The target is methionyl-tRNA formyltransferase from Bacillota, possibly a single domain of it: MNIEIEPLFTERVDFDTFSKSDLRAVKIVNCEEVPKSSKLLKFTLDDGTNDERIILSGIKEFYRPEELIGKNVIAILNLPPRNMMGMESNGMLLSFECKVDGKEIVKLSFIDDGVIPGSKLY

The starting binder is a nanobody (VHH): QVQLQESGGGLVQPGGSLRLSCAASGTRIGFYDMGWYRQAPGKERELVASIDFNRFIQYAESVEGRFTISRDNVKNTLYLQMNSLKPEDTAMYYCRDIDTGSWGQGTQVTVSS

The two are predicted to dock like this:
């Protein structure tokens, strides 16, 4: 089994820069395929507010929507909004990447079910 | 400083295939919007394909279905797989970090009999 992992950092970051990223626990309340897209899943997220948050992510080849509903993951919430396939995407779900025997492996940042949606990551 | 180095261009017959590579340094391409552009003689550079940090991919209509953009975050390398090449695909191909505006030096693709 040949495992390839991105090398560790070459530059250090200061805490002020790191702390500007609004990293939160979010709960996947719905997940669905995006019509006419071979890559995108549409996530409806509980971010701890009364409003639903929509994030689009190109991880369709790694997950079926039904296996994701109800899971908690880590997201960065304060990236500039992006329009994708006529929809606004607000943030990014964090994932881990490596290669095993030349094949890309992508895993979402699943977290404990006891973490409350909207909780801040430190 | 971002540095982008393209490779994989060459001379190919119509219907053939090439895979372009763009090795990046000074940035981690998985966090940024990356793209392939091309410039034919006497023309302006045009977007061929882009991939953003969320894996959202866009293609120019003229190449959709024939070209595939991808990235390898482990190798910090952007790829363009070009299949079913046509003479009108002949151009200098450039890798771009769209967020910083940085360009590579380009790699020539020539499609002729």
């Amino acid at each position: 089994m040949n495992i390839e992992i991105e090398p560790l950092f070459t530059e250090r970051v200061d805490f002020d820069t790191f702390s500007k990223s609004d990293l939160r626990a979010v709960k996947i309340v719905n997940c669905e395929e995006v019509p006419k897209s071979s890559k995108l899943l549409k996530f409806t997220l509980d971010d701890g507010t009364n409003d639903e948050r929509i994030i689009l992510s190109g991880i369709k080849e790694f997950y079926r929507p039904e296996e994701l509903i109800g899971k908690n993951v880590i997201a960065i919430l304060n990236l500039p909004p992006r329009n994708m396939m006529g929809m606004e995407s607000n943030g990014m779900l964090l994932s881990f990447e490596c290669k095993v025997d030349g094949k890309e492996i992508v895993k979402l940042s699943f977290i404990d079910d006891g973490v409350i949606p909207g909780s801040k990551l430190y | 400083q971002v540095q982008l180095q393209e490779s994989g261009g060459g001379l190919v017959q119509p219907g053939g295939s090439l895979r372009l590579s763009c090795a990046a340094s000074g940035t981690r391409i998985g966090f940024y919007d990356m793209g392939w552009y091309r410039q034919a003689p006497g023309k302006e550079r045009e977007l061929v394909a882009s991939i953003d940090f969320n894996r959202f991919i866009q293609y120019a209509e003229s190449v959709e279905g024939r070209f595939t953009i991808s990235r390898d975050n482990v190798k910090n390398t952007l790829y363009l797989q070009m299949n079913s090449l046509k003479p009108e695909d002949t151009a200098m191909y450039y890798c771009r970090d769209i967020d910083t505006g940085s360009w590579g030096q380009g790699t020539q693709v020539t499609v002729s009999s």

Residues are numbered sequentially along each chain, not by an antibody scheme. The site consists mostly of strands and loops. On the target it includes hydrophobic Leu40, Met84, Met85 and Met92, basic Lys39, Arg82 and Lys99, and acidic Glu6, Glu97 and Glu104. The nanobody meets it mainly through CDR1, CDR2 and framework residues 72 to 75.

All structures and outcomes here are computational predictions, so each effect on binding is computed, not measured by experiment. Each round makes a substitution in the baseline, the best binder so far.

## Round 1: Arg55Tyr

Arg55, in CDR2, rests on the target's Gly58 and forms salt bridges with its Glu97 and Glu104. With tyrosine here, the design scores below the baseline. The model cannot place the binder reliably, perhaps because a neutral ring offers the glutamates no complementary charge. Arginine stays.

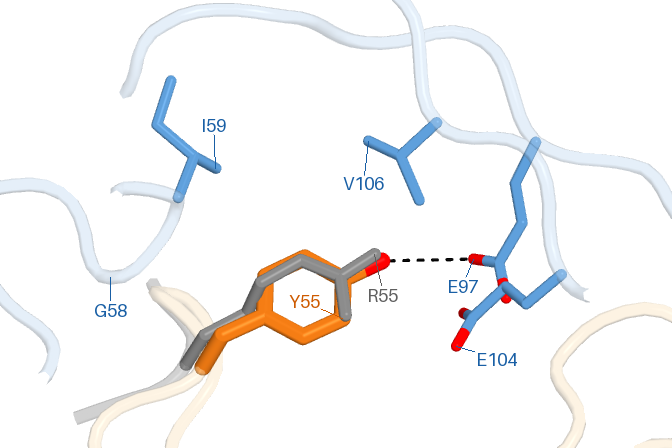
Arg55Tyr near the target's Gly58, Glu97 and Glu104, with the old side chain gray, the new one orange and target residues blue. The close-ups each come from a single predicted structure, whose polar contacts are dashed; the text follows the consensus of the predictions, so the two can differ.

## Round 2: Phe56Ala

Phe56, also in CDR2, lies against the target's Leu40, Met84 and Met85. The alanine variant scores below the baseline, and its position on the target is uncertain. A methyl group probably cannot cover this hydrophobic patch.

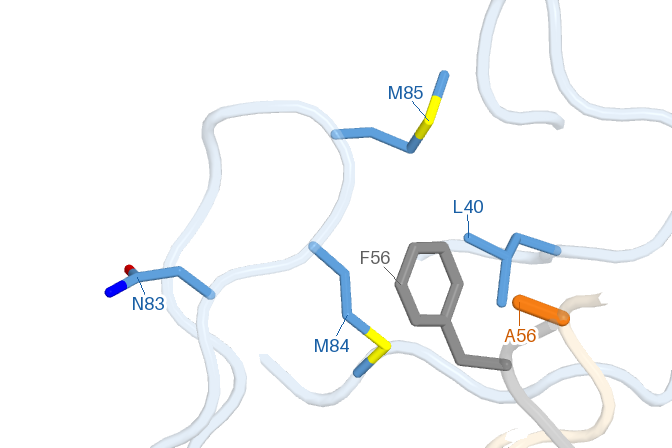
Phe56Ala with the target's Leu40, Met84 and Met85.

## Round 3: Phe56Asn

Asparagine now replaces the same ring, which contacts the target's leucine and methionines. This too scores below the baseline and yields no dependable binding geometry. An amide is larger than a methyl group, but presumably too polar for these neighbours.

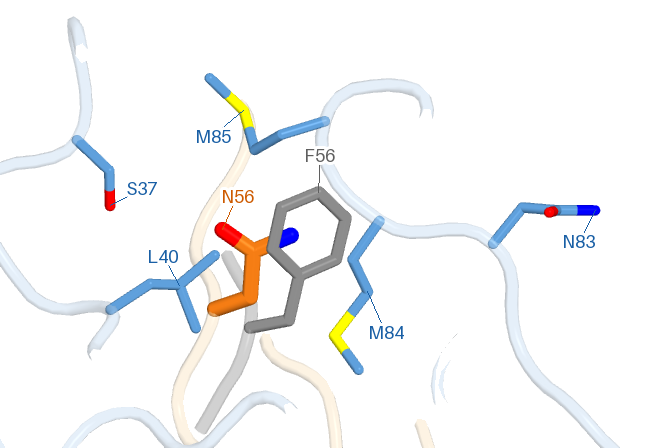
Phe56Asn with the target's Ser37, Leu40, Met84 and Met85.

## Round 4: Ile57Glu

Ile57, in CDR2, only grazes the target's Lys39. Glutamate scores above the baseline and is carried forward. It forms a salt bridge with the lysine, so the likely gain is a charge pair where there was only marginal contact.

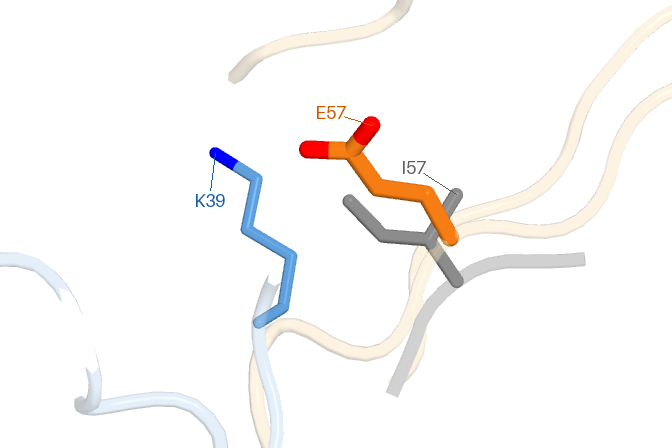
Ile57Glu beside the target's Lys39.

## Round 5: Asp33Glu

Asp33, in CDR1, makes a salt bridge with the target's Arg82. Lengthened to glutamate, it scores above the baseline, which now carries Glu33 and Glu57. The bridge persists, while the binder's Asn54 gains a hydrogen bond to the backbone of target Gly91 and its Glu57 packs against target Lys39. The extra methylene may let the charges pair while CDR2 settles more closely.

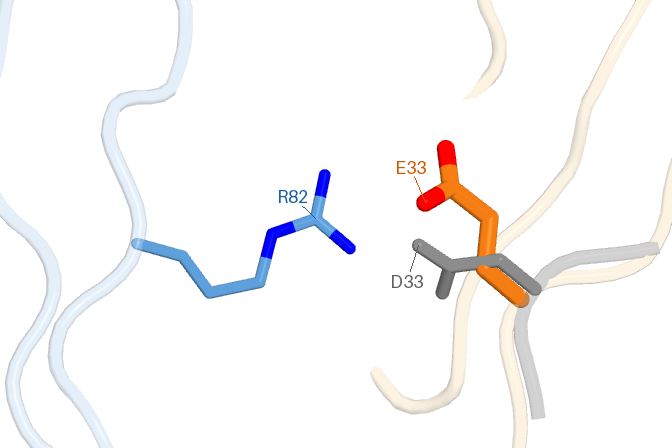
Asp33Glu beside the target's Arg82.

## Round 6: Phe56Ser

Serine takes the place of the ring lying on the target's Leu40, Met84 and Met85. The design scores far below the baseline, and no trustworthy complex emerges. Like alanine and asparagine, serine lacks the broad nonpolar surface this patch appears to need.

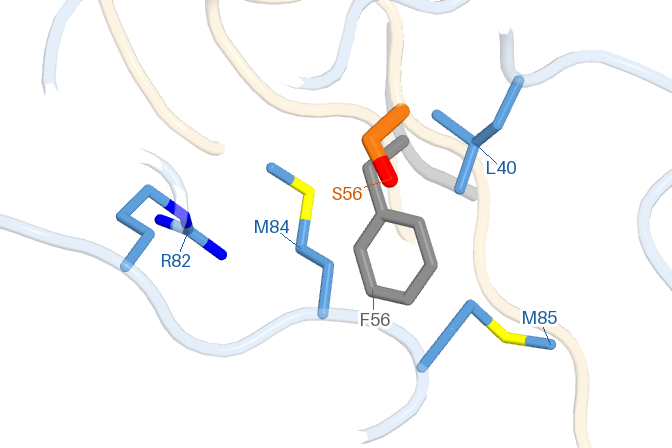
Phe56Ser with the target's Leu40, Arg82, Met84 and Met85.

## Round 7: Asp52Ile

Asp52, in CDR2, lies against the target's Arg82 and forms a salt bridge with it. Isoleucine scores far below the baseline, leaving the binder's placement in doubt. A branched hydrocarbon may fit poorly beside the arginine's charged group, or may disturb the loop.

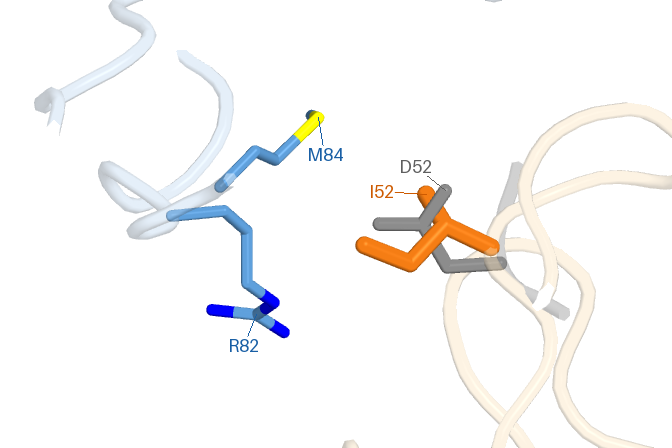
Asp52Ile near the target's Arg82 and Met84.

## Round 8: Asn54Leu

Asn54, in CDR2, hydrogen bonds to the backbone of the target's Leu56 and Gly91 and packs against its Met84 and Met92. Its own backbone also pairs with that of target Gly58. Leucine here scores below the baseline.

The backbone pairing and the Met84 contact survive, but the rest disappear, as does the packing of binder Glu57 on target Lys39. Leucine resembles asparagine in shape, yet it probably suits this partly polar spot less well because its side chain cannot hydrogen bond.

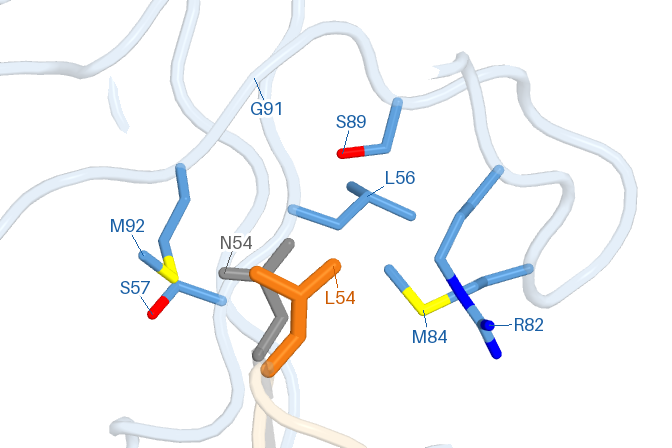
Asn54Leu among the target's Leu56, Met84, Gly91 and Met92.

## Round 9: Phe53Asn

Phe53, in CDR2, packs against the target's Leu79, Arg82 and Met92. The asparagine variant scores above the baseline and replaces it.

Asn53 hydrogen bonds to target Arg82 and still touches Met92, which the binder's Phe31 now reaches too. Binder Asn54 loses its bond to target Leu56, and binder Val74 its contact with target Ile5. The new hydrogen bond, perhaps with room made for Phe31, seems to outweigh these losses.

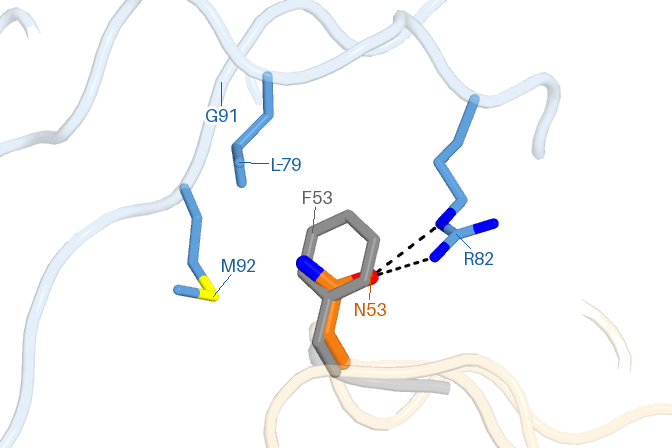
Phe53Asn among the target's Leu79, Arg82 and Met92.

## Round 10: Arg55Lys

Lysine keeps the positive charge with which Arg55 engages the target's Glu97 and Glu104. The result scores far below the baseline. Lys55 packs on target Gly58, Ile59 and Val106 and bridges to Glu97, but no longer to Glu104, and binder Phe31 leaves target Met92. Arginine's wide guanidinium group can probably span the glutamates as a single amine cannot.

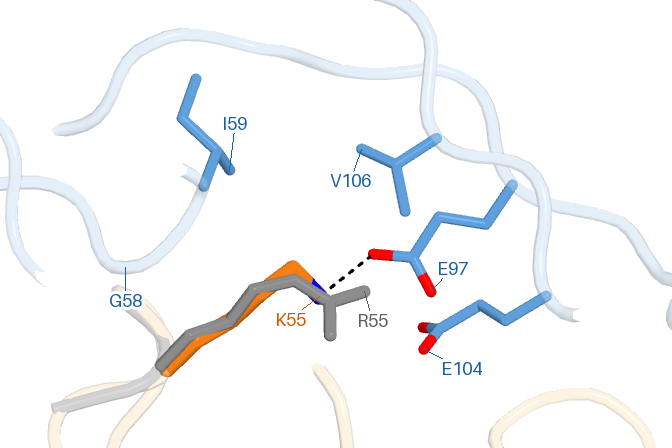
Arg55Lys with the target's Gly58, Ile59, Glu97, Glu104 and Val106.

## Round 11: Glu57Ala

Glu57 lies along the target's Lys39 and pairs with its charge. Trimming it to alanine gives a design that scores far below the baseline. Ala57 makes no lasting contact with the target, which supports the view that the salt bridge explains the gain in round 4.

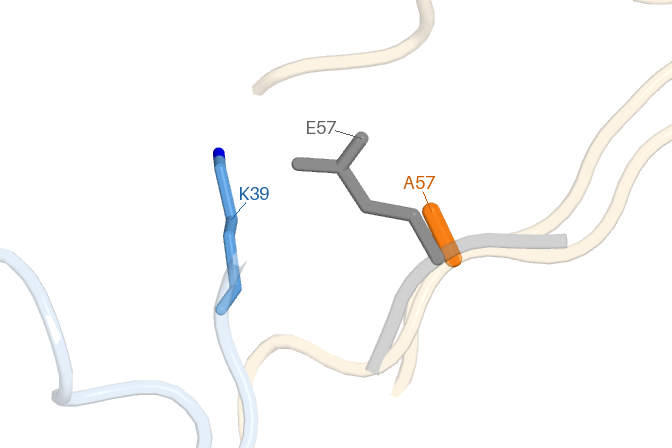
Glu57Ala beside the target's Lys39.

## Round 12: Gln58Glu

Gln58, at the end of CDR2, has no persistent contact with the target. Glutamate scores below the baseline. It finds no partner either, and binder Phe31 loses touch with target Met92. The contacts do not reveal how the substitution causes this.

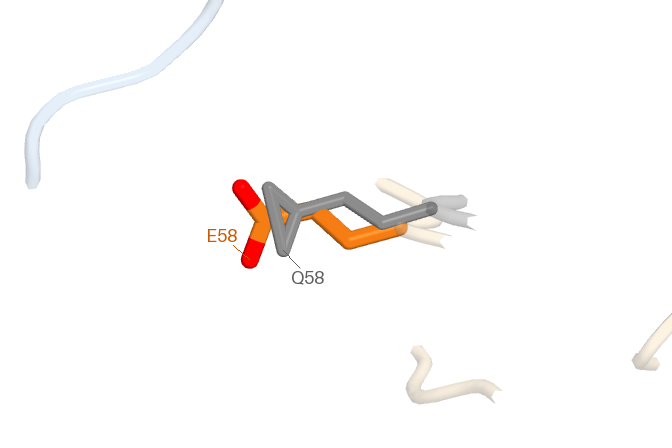
Gln58Glu, with no target residue close enough to be drawn.

## Round 13: Asn54Arg

In the current baseline, Asn54 packs on the target's Met84 and keeps its backbone pairing with target Gly58. With arginine, the design scores below the baseline. Arg54 retains these contacts and adds packing on target Arg82 and Met92, but brings positive charges together. The binder's Asn53 and Asp99 lose their bonds to Arg82, suggesting that crowding and repulsion upset its polar network.

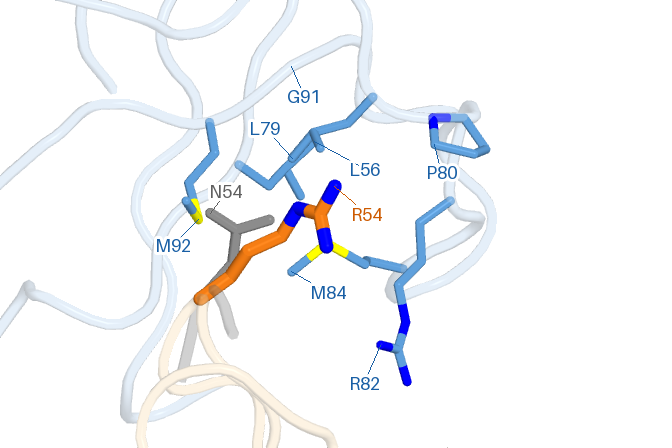
Asn54Arg among the target's Arg82, Met84 and Met92.

## Round 14: Asp99Ile

The binder's Asp99, in CDR3, forms a salt bridge with the target's Arg82. The isoleucine variant scores far below the baseline. Ile99 does not stay in contact with the target, and binder Asn53 and Phe31 lose their holds on target Arg82 and Met92, respectively. The aspartate may help position the arginine for its other partners.

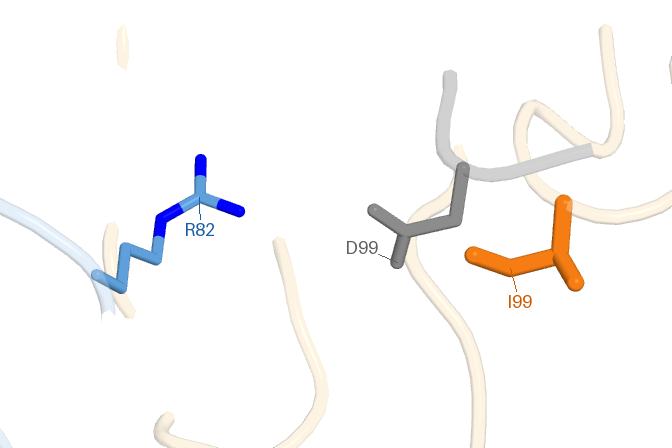
Asp99Ile near the target's Arg82.

## Round 15: Asn53Ser

Asn53 hydrogen bonds to the target's Arg82 and packs on its Met92. Serine scores below the baseline. It loses the hydrogen bond and merely brushes Met92, which binder Phe31 also leaves. Being small and polar is apparently insufficient without the reach of the amide.

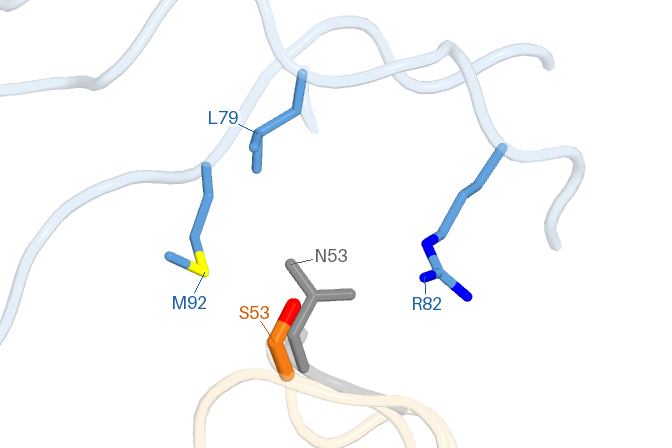
Asn53Ser among the target's Leu79, Arg82 and Met92.

## Round 16: Tyr32Trp

Tyr32, in CDR1, makes only glancing contact with the target's Arg82. Enlarged to tryptophan, it scores below the baseline. Trp32 has no regular target contact, and binder Phe31 loses target Met92, although binder Val74 regains target Ile5. The larger ring may shift CDR1, but the contacts give no firm explanation.

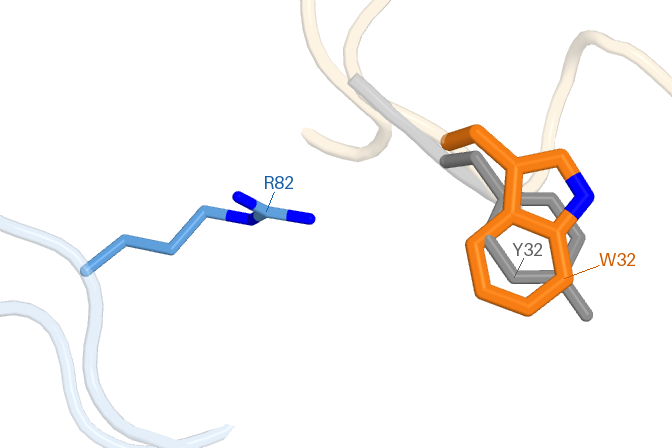
Tyr32Trp near the target's Arg82.

## Round 17: Asp52Asn

Asparagine keeps the shape of Asp52 but removes the charge behind its salt bridge with the target's Arg82. This design scores above the baseline and is carried forward.

Asn52 only lightly touches target Arg82 and Met84, so the contacts alone do not explain the gain. With binder Glu33 and Asp99 already pairing with the arginine, another acid may be redundant and costly to bury. Taken with round 7, this suggests that a compact polar side chain matters more here than charge.

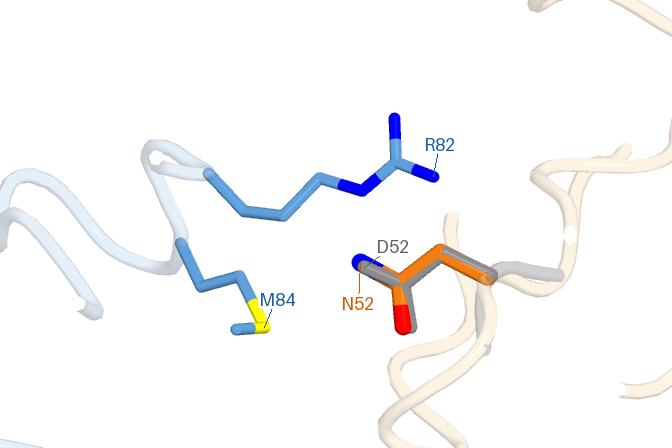
Asp52Asn near the target's Arg82 and Met84.

## Round 18: Asn54Thr

Asn54 now packs on the target's Met84 and Met92 and pairs through its backbone with target Gly58. Threonine scores far below the baseline. The backbone bond and the Met92 contact remain, but Met84 is lost, and binder Arg28 comes away from target Phe9. A short, branched side chain may fill this space poorly or strain the loop.

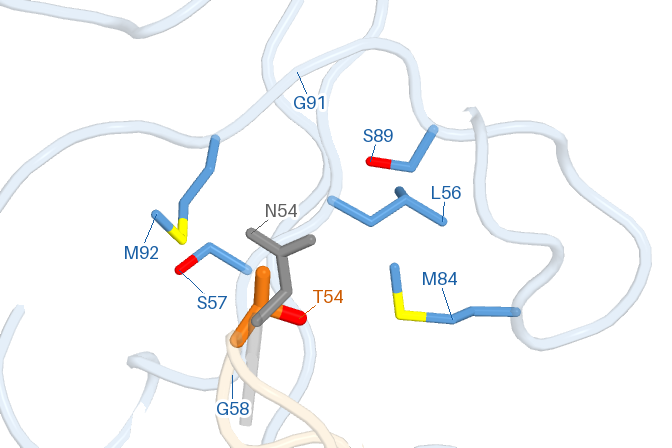
Asn54Thr among the target's Gly58, Met84 and Met92.

## The final design

The best design comes from round 17 and combines Asp33Glu, Asp52Asn, Phe53Asn and Ile57Glu. It scores far above the starting nanobody, and its interface is predicted with confidence.

Its sequence is: QVQLQESGGGLVQPGGSLRLSCAASGTRIGFYEMGWYRQAPGKERELVASINNNRFEQYAESVEGRFTISRDNVKNTLYLQMNSLKPEDTAMYYCRDIDTGSWGQGTQVTVSS

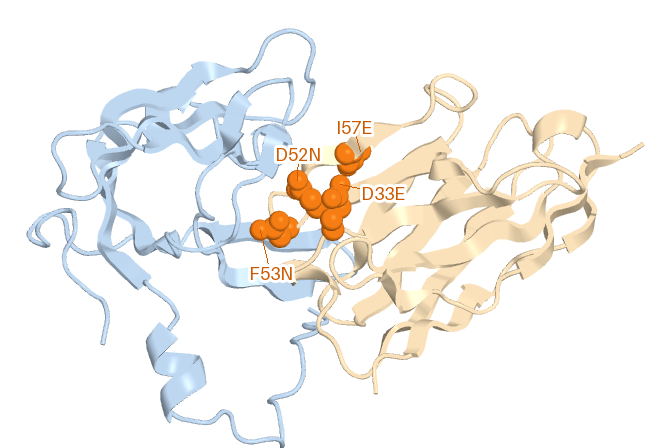
The whole final complex, with the target pale blue, the binder pale orange and side chains that differ from the start as orange spheres.

## What this target wants

The predictions favor an interface centred on CDR2. Binder position 55 is best as arginine, spanning the target's Glu97 and Glu104. Position 56 calls for a large hydrophobic side chain such as phenylalanine over target Leu40, Met84 and Met85, and position 57 for glutamate facing target Lys39. At position 54, asparagine outperforms every alternative tried, although all keep the backbone bond to target Gly58.

Around the target's Arg82, the predictions favor acids at binder positions 33 and 99, with glutamate preferred at 33, and neutral asparagines at 52 and 53. Untested supporting contacts join binder Arg28 to target Glu6, Phe31 to target Met92, Asp72 and Val74 to target Lys99, and Asn73 to target Glu97.

The substitutions to avoid, by these predictions, are small or polar residues at binder position 56, lysine or tyrosine at 55, and branched hydrocarbons at 52 or 99. A positive charge beside target Arg82 is also disfavored, as is added bulk or charge that finds no partner on the target.